The target is large ribosomal subunit protein uL23 from Phycisphaeraceae.

Target sequence: MLDATQIIKRPIITEKTTWEAGSRNRYAFEIHKDATKPQVAASIAKLYGVRVESVATMNRKGEAKRNRYGTTTTPTVKRAIVQLHAEDSIDLY

Starting antibody Fv, with heavy (HC) and light (LC) chains each numbered sequentially: VH: QVQLQQPGAELVKPGTSMKLSCKASGYTFKSYSFHWVKQRPGQGLEWIGMIKYSNGLTKYNENFKSKATLTVDKSSSTAYMQFSSLTSEDSAVYYCVRGGPILYPPGEPFPYWGQGTTLTVSS VL: DIVLTQSPASLAVSLGQRATISCRASESVTLFGEQLLHWYQQKPGQPPKLLIFRASNLASGIPVRFSGSGSRTDFTLTINPVEADDVATYYCHQSAPDSDTFGSGTKLEIK

Co-folded model of the target and the binder:
Amino acid sequence: MLDATQIIKRPIITEKTTWEAGSRNRYAFEIHKDATKPQVAASIAKLYGVRVESVATMNRKGEAKRNRYGTTTTPTVKRAIVQLHAEDSIDLY
Amino acid sequence: QVQLQQPGAELVKPGTSMKLSCKASGYTFKSYSFHWVKQRPGQGLEWIGMIKYSNGLTKYNENFKSKATLTVDKSSSTAYMQFSSLTSEDSAVYYCVRGGPILYPPGEPFPYWGQGTTLTVSS
Amino acid sequence: DIVLTQSPASLAVSLGQRATISCRASESVTLFGEQLLHWYQQKPGQPPKLLIFRASNLASGIPVRFSGSGSRTDFTLTINPVEADDVATYYCHQSAPDSDTFGSGTKLEIK
């Protein structure tokens, strides 16, 4: 059984995700490949003490990388977009 | 400047209920938590619990779940800790604490401390 | 709960020398690549003062002679050089999501 720190791997911090956090109360996380939407919602609620309104999950394809022997592809990354209750927020700054 | 104002001392009789206050000012963050910390004379620090200002969510140290109730009043930016049925073991300094901004992980350090309320429970 | 074991319980160090204080956690305090382990100084009659957060980051207004290191379960606070103003009790604190805990403290004295 995966605990919350195994389900939520890290926040994803970019210019776009930071804007969505401040403007839309939406937060992006890298999650375990086998994590379900309910597991993500429960884990975020536990880790940050917030009420989760919805979760969307998606897989992101790995990037091709070059080295002196050829091209490799990084692993596929599962991520979640978490919408919080309007009265709640997470400080990512 | 973040400031946490606590009354300096309270003297109460055993068996009574008591509510300690902590008024906060100078905030610049969207979300924050109030924490409470107990320190008996000559002893170390014990975390009592936390209350999230925005939604009233609480976490408690198991040793304090039956002793303390945390609340907040958003209109006055005041956190409260209410004791049930005080005993002499509750005599201590109680610090109101607020975490700093959390950039990534939950689990904040404590840069902001009140001066503490010295609670004396005496018959 | 994560138990924090500080050593030594008390420490006497000559002015100008190095003081080293250890904190060991019963399980890892790493979350999202950050060490959720912090250090405080407390002088009698005062609240604790944050020195180091997330293992190695110097808090605002704290002299550079304070430094922190470590990861996962083993952490160190270093004071170098020790000055008279450093006579105090030092606490480690872990802030992992389930609950907060403090070490038992280390008293620093000048010998």

All structures here are computer models, so every binding outcome is a prediction rather than a measurement.

Q: In CDR-H2, HC Lys52 hydrogen-bonds to the backbone of target Tyr48, and HC Leu57 rests on target Gly49. HC Pro111, in CDR-H3, has no lasting target contact. What do K52F, L57I and P111E do together?

A: The modelled interface improves, and this variant becomes the running best. The binder shifts, with Phe52 lying against target Tyr48 and Gly49, Ile57 meeting target Ala45, and Glu111 making no steady contact. A flat ring may suit the surface exposed by a glycine, though no single swap can take the credit.

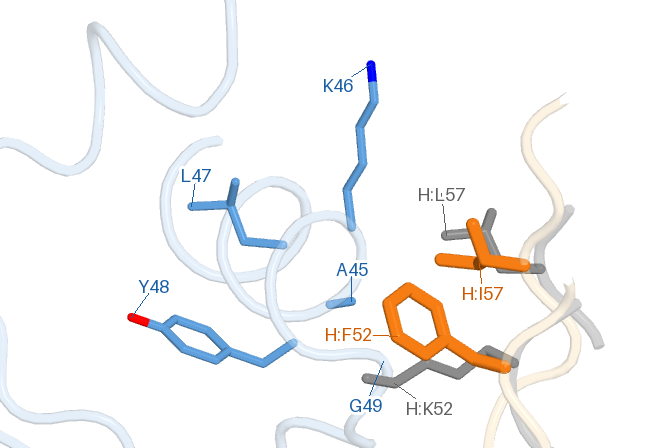
HC K52F and L57I beside target Ala45 to Gly49, with the old binder laid onto the new pose, old side chains gray, new ones orange and target residues blue. Only one of the repeated predictions is pictured each time, with dashes for its possible hydrogen bonds; the text follows the consensus of the predictions, so the two can differ.

Q: HC Phe52 covers target Tyr48 and Gly49, while HC Pro106 in CDR-H3 nestles against target Leu47 and Tyr48. How does F52Y with P106E fare?

A: It underperforms badly in silico and is dropped. No reliable binding arrangement emerges. Both swaps bring polar groups to snug nonpolar contacts, so either could be responsible.

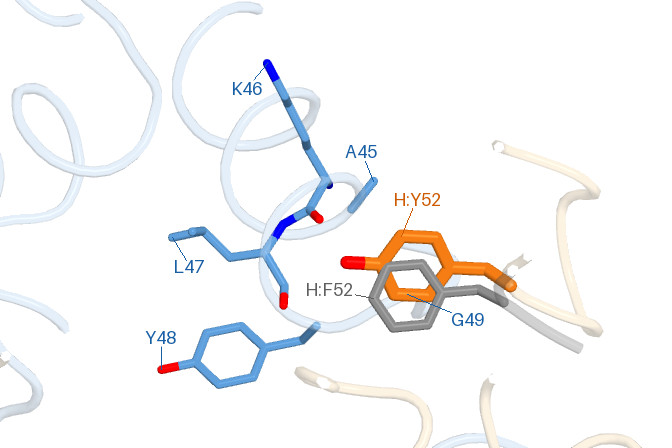
HC F52Y near target Leu47, Tyr48 and Gly49, with the variant laid onto the earlier pose.

Q: HC Leu103 in CDR-H3 touches Tyr93, the target's terminal residue. What follows from L103S?

A: Predicted binding is stronger, making this the running best. Ser103 sits against target Asp91, and HC Asn55 gains a hydrogen bond to the target Gly49 backbone. A small polar side chain is plausibly a better neighbour for an aspartate than leucine is.

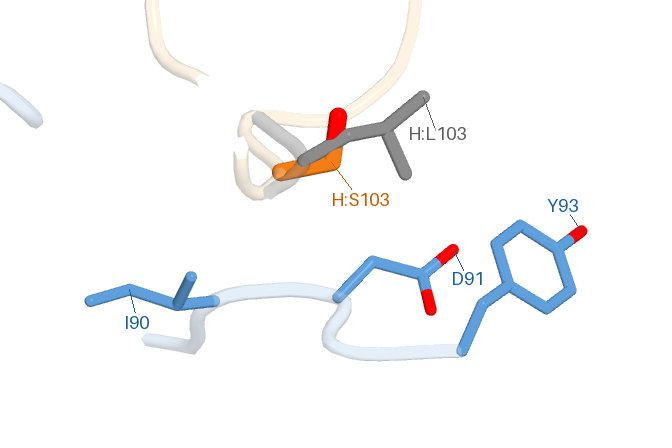
HC L103S with target Ile90, Asp91 and Tyr93.

Q: HC Ser31 hydrogen-bonds to the backbone of target Ser89, and HC Asn55 to that of target Ala45, Gly49 and Val50. LC Pro97 touches target Thr5 and Leu47. What if all become leucine, through HC S31L, HC N55L and LC P97L?

A: The swaps are predicted to destabilize the complex severely, and the running best stands. The model finds no convincing placement for the binder. Leucine's side chain cannot form hydrogen bonds, which is a likely cause, but the swaps cannot be judged separately here.

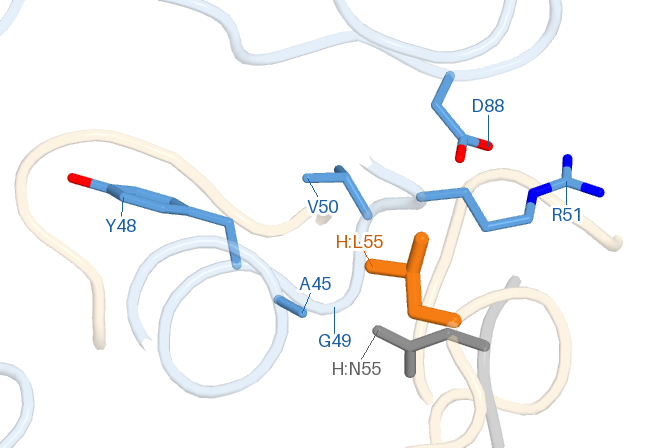
HC N55L near target Ala45, Gly49 and Val50, with the variant laid onto the earlier pose.

Q: HC Tyr104 in CDR-H3 contacts target Pro11, Ile13 and Leu92, and its backbone hydrogen-bonds to that of target Asp91. What does removing its hydroxyl with Y104F do?

A: The variant outperforms the running best in silico and replaces it. Phe104 keeps the backbone bond and settles against target Arg10 and Pro11. The hydroxyl had no evident partner, so a plain ring may fit these surroundings more comfortably.

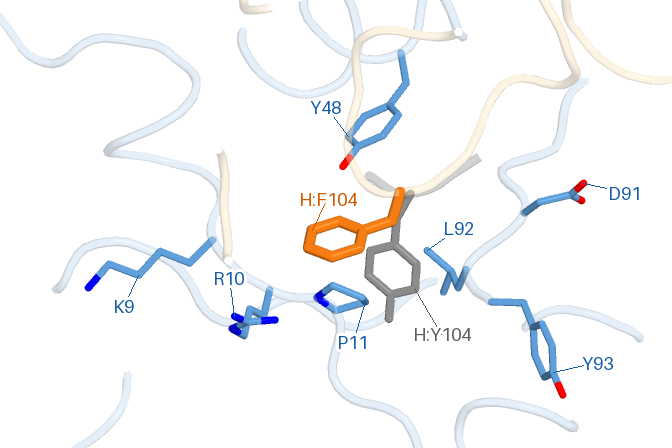
HC Y104F among target Arg10, Pro11, Asp91 and Leu92.

Q: HC Asn55 hydrogen-bonds to the backbone of target Ala45 and Val50 and lies against target Gly49 and Val50. What happens with N55Y?

A: Predicted binding is far weaker, so Asn55 stays. The binder has no dependable position on the target. Tyrosine can form hydrogen bonds, but its long, rigid side chain probably cannot reach the backbone groups that a compact amide does.

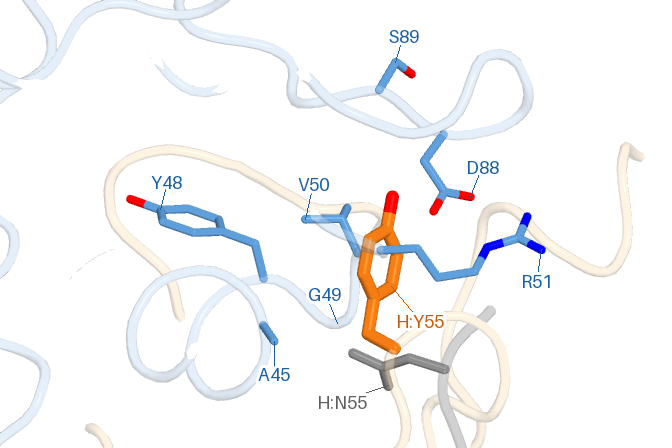
HC N55Y near target Ala45, Gly49 and Val50, with the variant laid onto the earlier pose.

Q: HC Phe52 lies over target Tyr48 and Gly49. What does F52Y do on its own?

A: The modelled interface deteriorates sharply, and the swap is discarded. Tyr52 keeps those contacts and even adds a hydrogen bond to the target Leu47 backbone, so the contacts do not explain the result. Burying the hydroxyl may cost more than its bond returns.

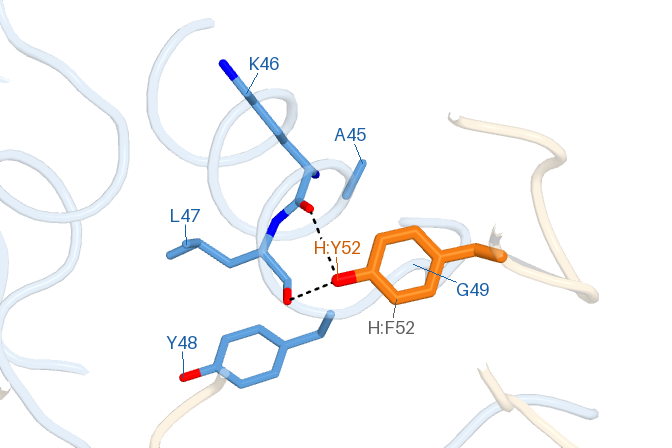
HC F52Y beside target Leu47, Tyr48 and Gly49.

Q: HC Phe104 rests its ring on target Arg10 and Pro11 and bonds through its backbone to target Asp91. What comes of F104G?

A: This variant underperforms by a wide margin in silico, and Phe104 is retained. Gly104 preserves the backbone bond, but the ring contacts vanish and HC Ile102 loses its own backbone bond to target Asp91. The ring probably both fills space and steadies the loop, which glycine leaves more flexible.

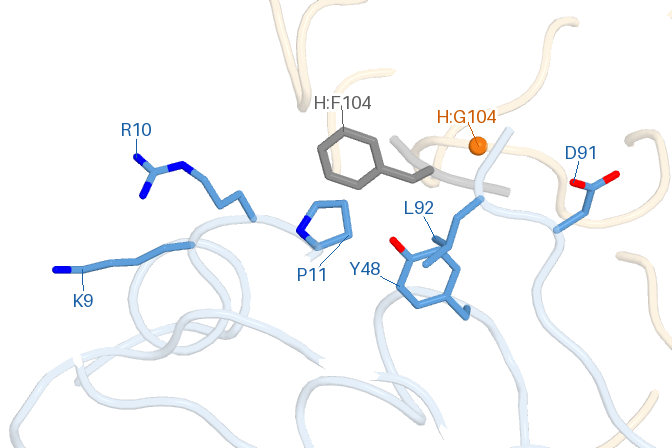
HC F104G with target Arg10, Pro11 and Asp91.

Q: HC Ile102 leans on target Tyr48 while its backbone pairs with that of target Asp91. How does I102N compare?

A: Predicted binding is weaker, leaving the running best unchanged. Asn102 keeps both contacts and adds a hydrogen bond to the target Tyr48 backbone. That bond apparently does not make up for losing a hydrophobic side chain beside the aromatic ring.

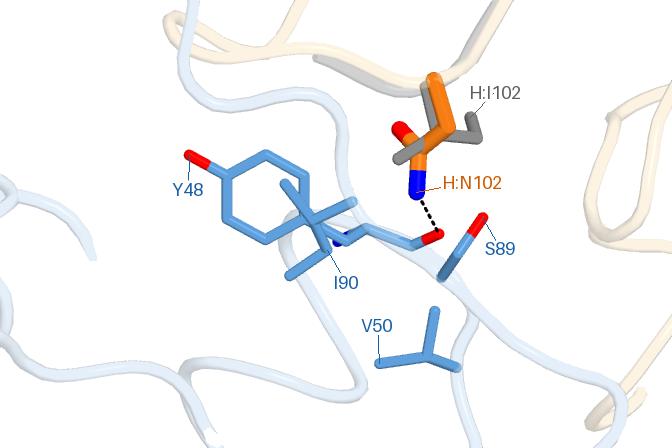
HC I102N near target Tyr48, Val50 and Ile90.

Q: HC Pro106 fits against target Leu47 and Tyr48. What is the effect of P106W?

A: The swap is predicted to destabilize the complex greatly and is not kept. Trp106 touches target Thr5 and Leu47 but not Tyr48, and HC Ile102 and Phe104 lose their backbone bonds to target Asp91. Replacing a small, rigid residue with a bulky one likely pushes CDR-H3 out of alignment.

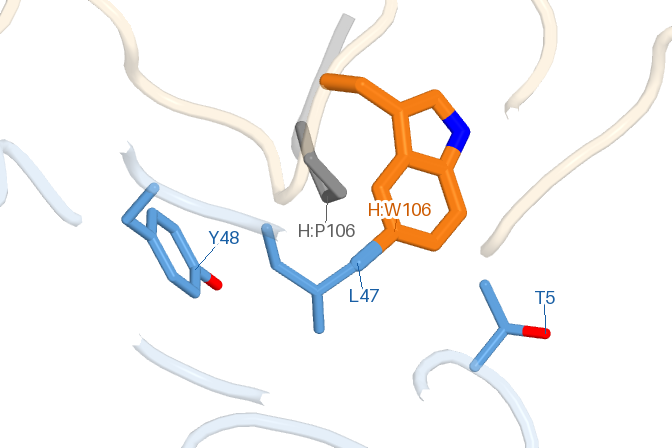
HC P106W with target Thr5, Leu47 and Tyr48.

Q: HC Asn55 bonds to the backbone of target Ala45 and Val50. How does N55V, closer to asparagine in size, perform?

A: The modelled interface deteriorates drastically, so the running best holds. No trustworthy docked arrangement appears. Since valine fares poorly as well as tyrosine, bulk alone is an unlikely explanation, and the amide's hydrogen bonds seem to matter.

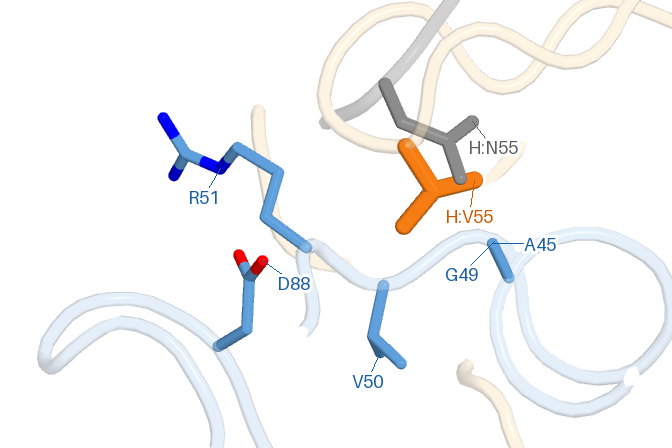
HC N55V near target Ala45, Gly49 and Val50, with the variant laid onto the earlier pose.

Q: HC Ser31 in CDR-H1 hydrogen-bonds to target Asp88 and to the backbone of target Ser89. What does S31Q change?

A: The variant underperforms in silico and is set aside. Gln31 still bonds to target Ser89 but only rests against Asp88. Serine's short reach may be what lets it satisfy both partners.

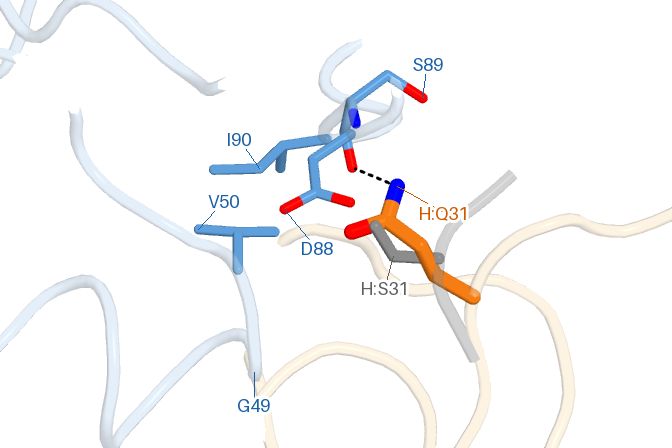
HC S31Q beside target Asp88 and Ser89.

Q: HC Ser54 in CDR-H2 also hydrogen-bonds to target Asp88. What about S54Y?

A: Predicted binding weakens, and Ser54 remains. Tyr54 lies against target Arg51 and Asp88 without that hydrogen bond, and HC Phe104 loses its backbone bond to target Asp91. This charged patch seems to prefer a small hydrogen-bonding partner to a broad ring.

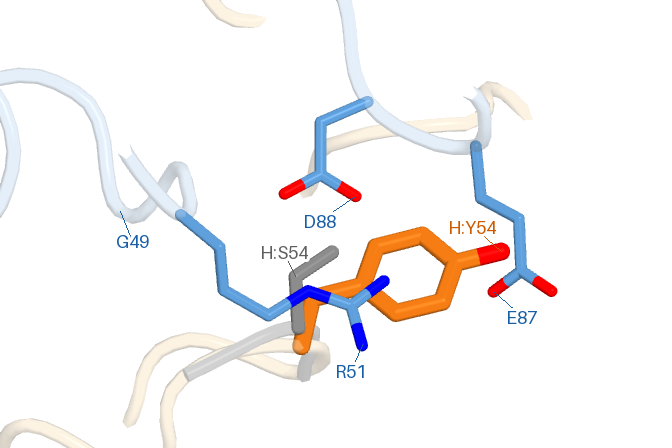
HC S54Y with target Arg51 and Asp88.

Q: HC Phe52 covers target Tyr48 and Gly49, and HC Phe104 meets target Arg10 and Pro11. What results from F52S with F104L?

A: The modelled interface deteriorates greatly, and neither swap is carried forward. Ser52 only grazes target Gly49, while Leu104 contacts target Pro11, Tyr48, Ile90 and Leu92. HC Asn55 trades its backbone bonds to target Ala45 and Val50 for a bond to Asp88. Losing the ring at HC 52 may unseat CDR-H2, though leucine's share of the effect is unknown.

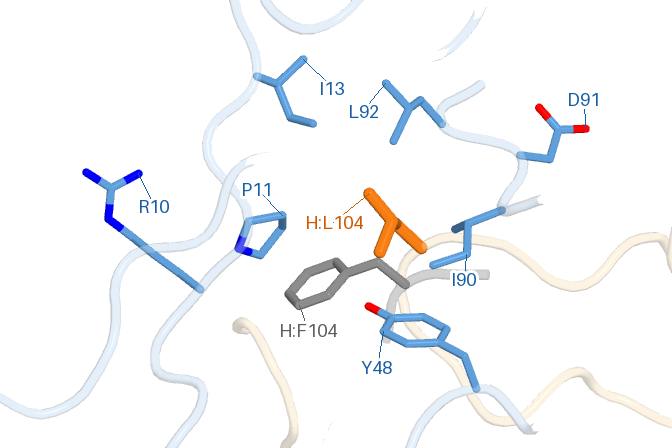
HC F104L among target Pro11, Tyr48, Ile90 and Leu92.

Q: HC Phe29 in CDR-H1 and HC Gly99 in CDR-H3 make no steady contact with the target. What do F29Y and G99A do?

A: Together they are predicted to stabilize the complex, giving a new running best. Neither new residue makes steady target contact, so the contacts offer no explanation. One or both may help hold the loops in shape.

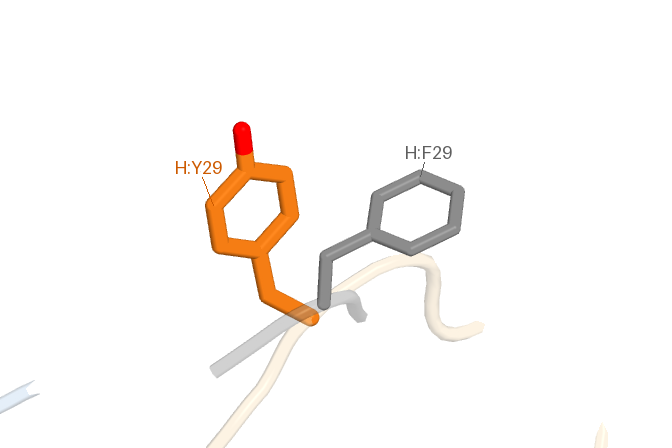
HC F29Y, with no target residue close enough to be drawn.

That variant is the best overall and far outperforms the starting design in silico, with a confidently modelled interface. It carries HC F29Y, K52F, L57I, G99A, L103S, Y104F and P111E, with the LC unchanged.

Final sequence: VH: QVQLQQPGAELVKPGTSMKLSCKASGYTYKSYSFHWVKQRPGQGLEWIGMIFYSNGITKYNENFKSKATLTVDKSSSTAYMQFSSLTSEDSAVYYCVRAGPISFPPGEPFEYWGQGTTLTVSS VL: DIVLTQSPASLAVSLGQRATISCRASESVTLFGEQLLHWYQQKPGQPPKLLIFRASNLASGIPVRFSGSGSRTDFTLTINPVEADDVATYYCHQSAPDSDTFGSGTKLEIK

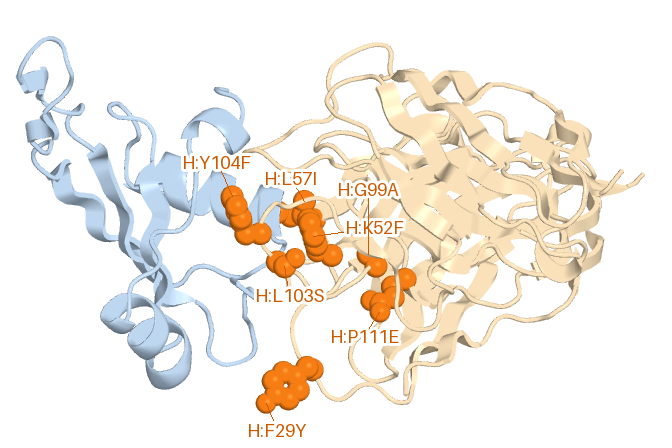
The whole final complex, with the target pale blue, the binder pale orange and side chains that differ from the start as orange spheres.

Q: What does this target want from a binder?

A: Around target Leu47, Tyr48 and Gly49, the predictions favor close-fitting nonpolar residues: phenylalanine at HC 52, isoleucine at HC 102 and proline at HC 106. Target Arg10 and Pro11 suit a plain ring at HC 104. LC Leu31, Phe32 and Pro97 add contacts around target Thr5, although none was tested alone.

The favored polar residues are small: asparagine at HC 55 for the target backbone at Ala45, Gly49 and Val50, and serines at HC 31, 54 and 103 facing target Ser89, Asp88 and Asp91. Backbone pairing between CDR-H3 and target Asp91 also looks worth preserving.

The predictions argue against replacing HC Asn55, enlarging HC Ser31, Ser54 or Pro106, or stripping the side chain from HC 104. They also disfavor added polar groups at HC 52 and 102, even where these form a new hydrogen bond.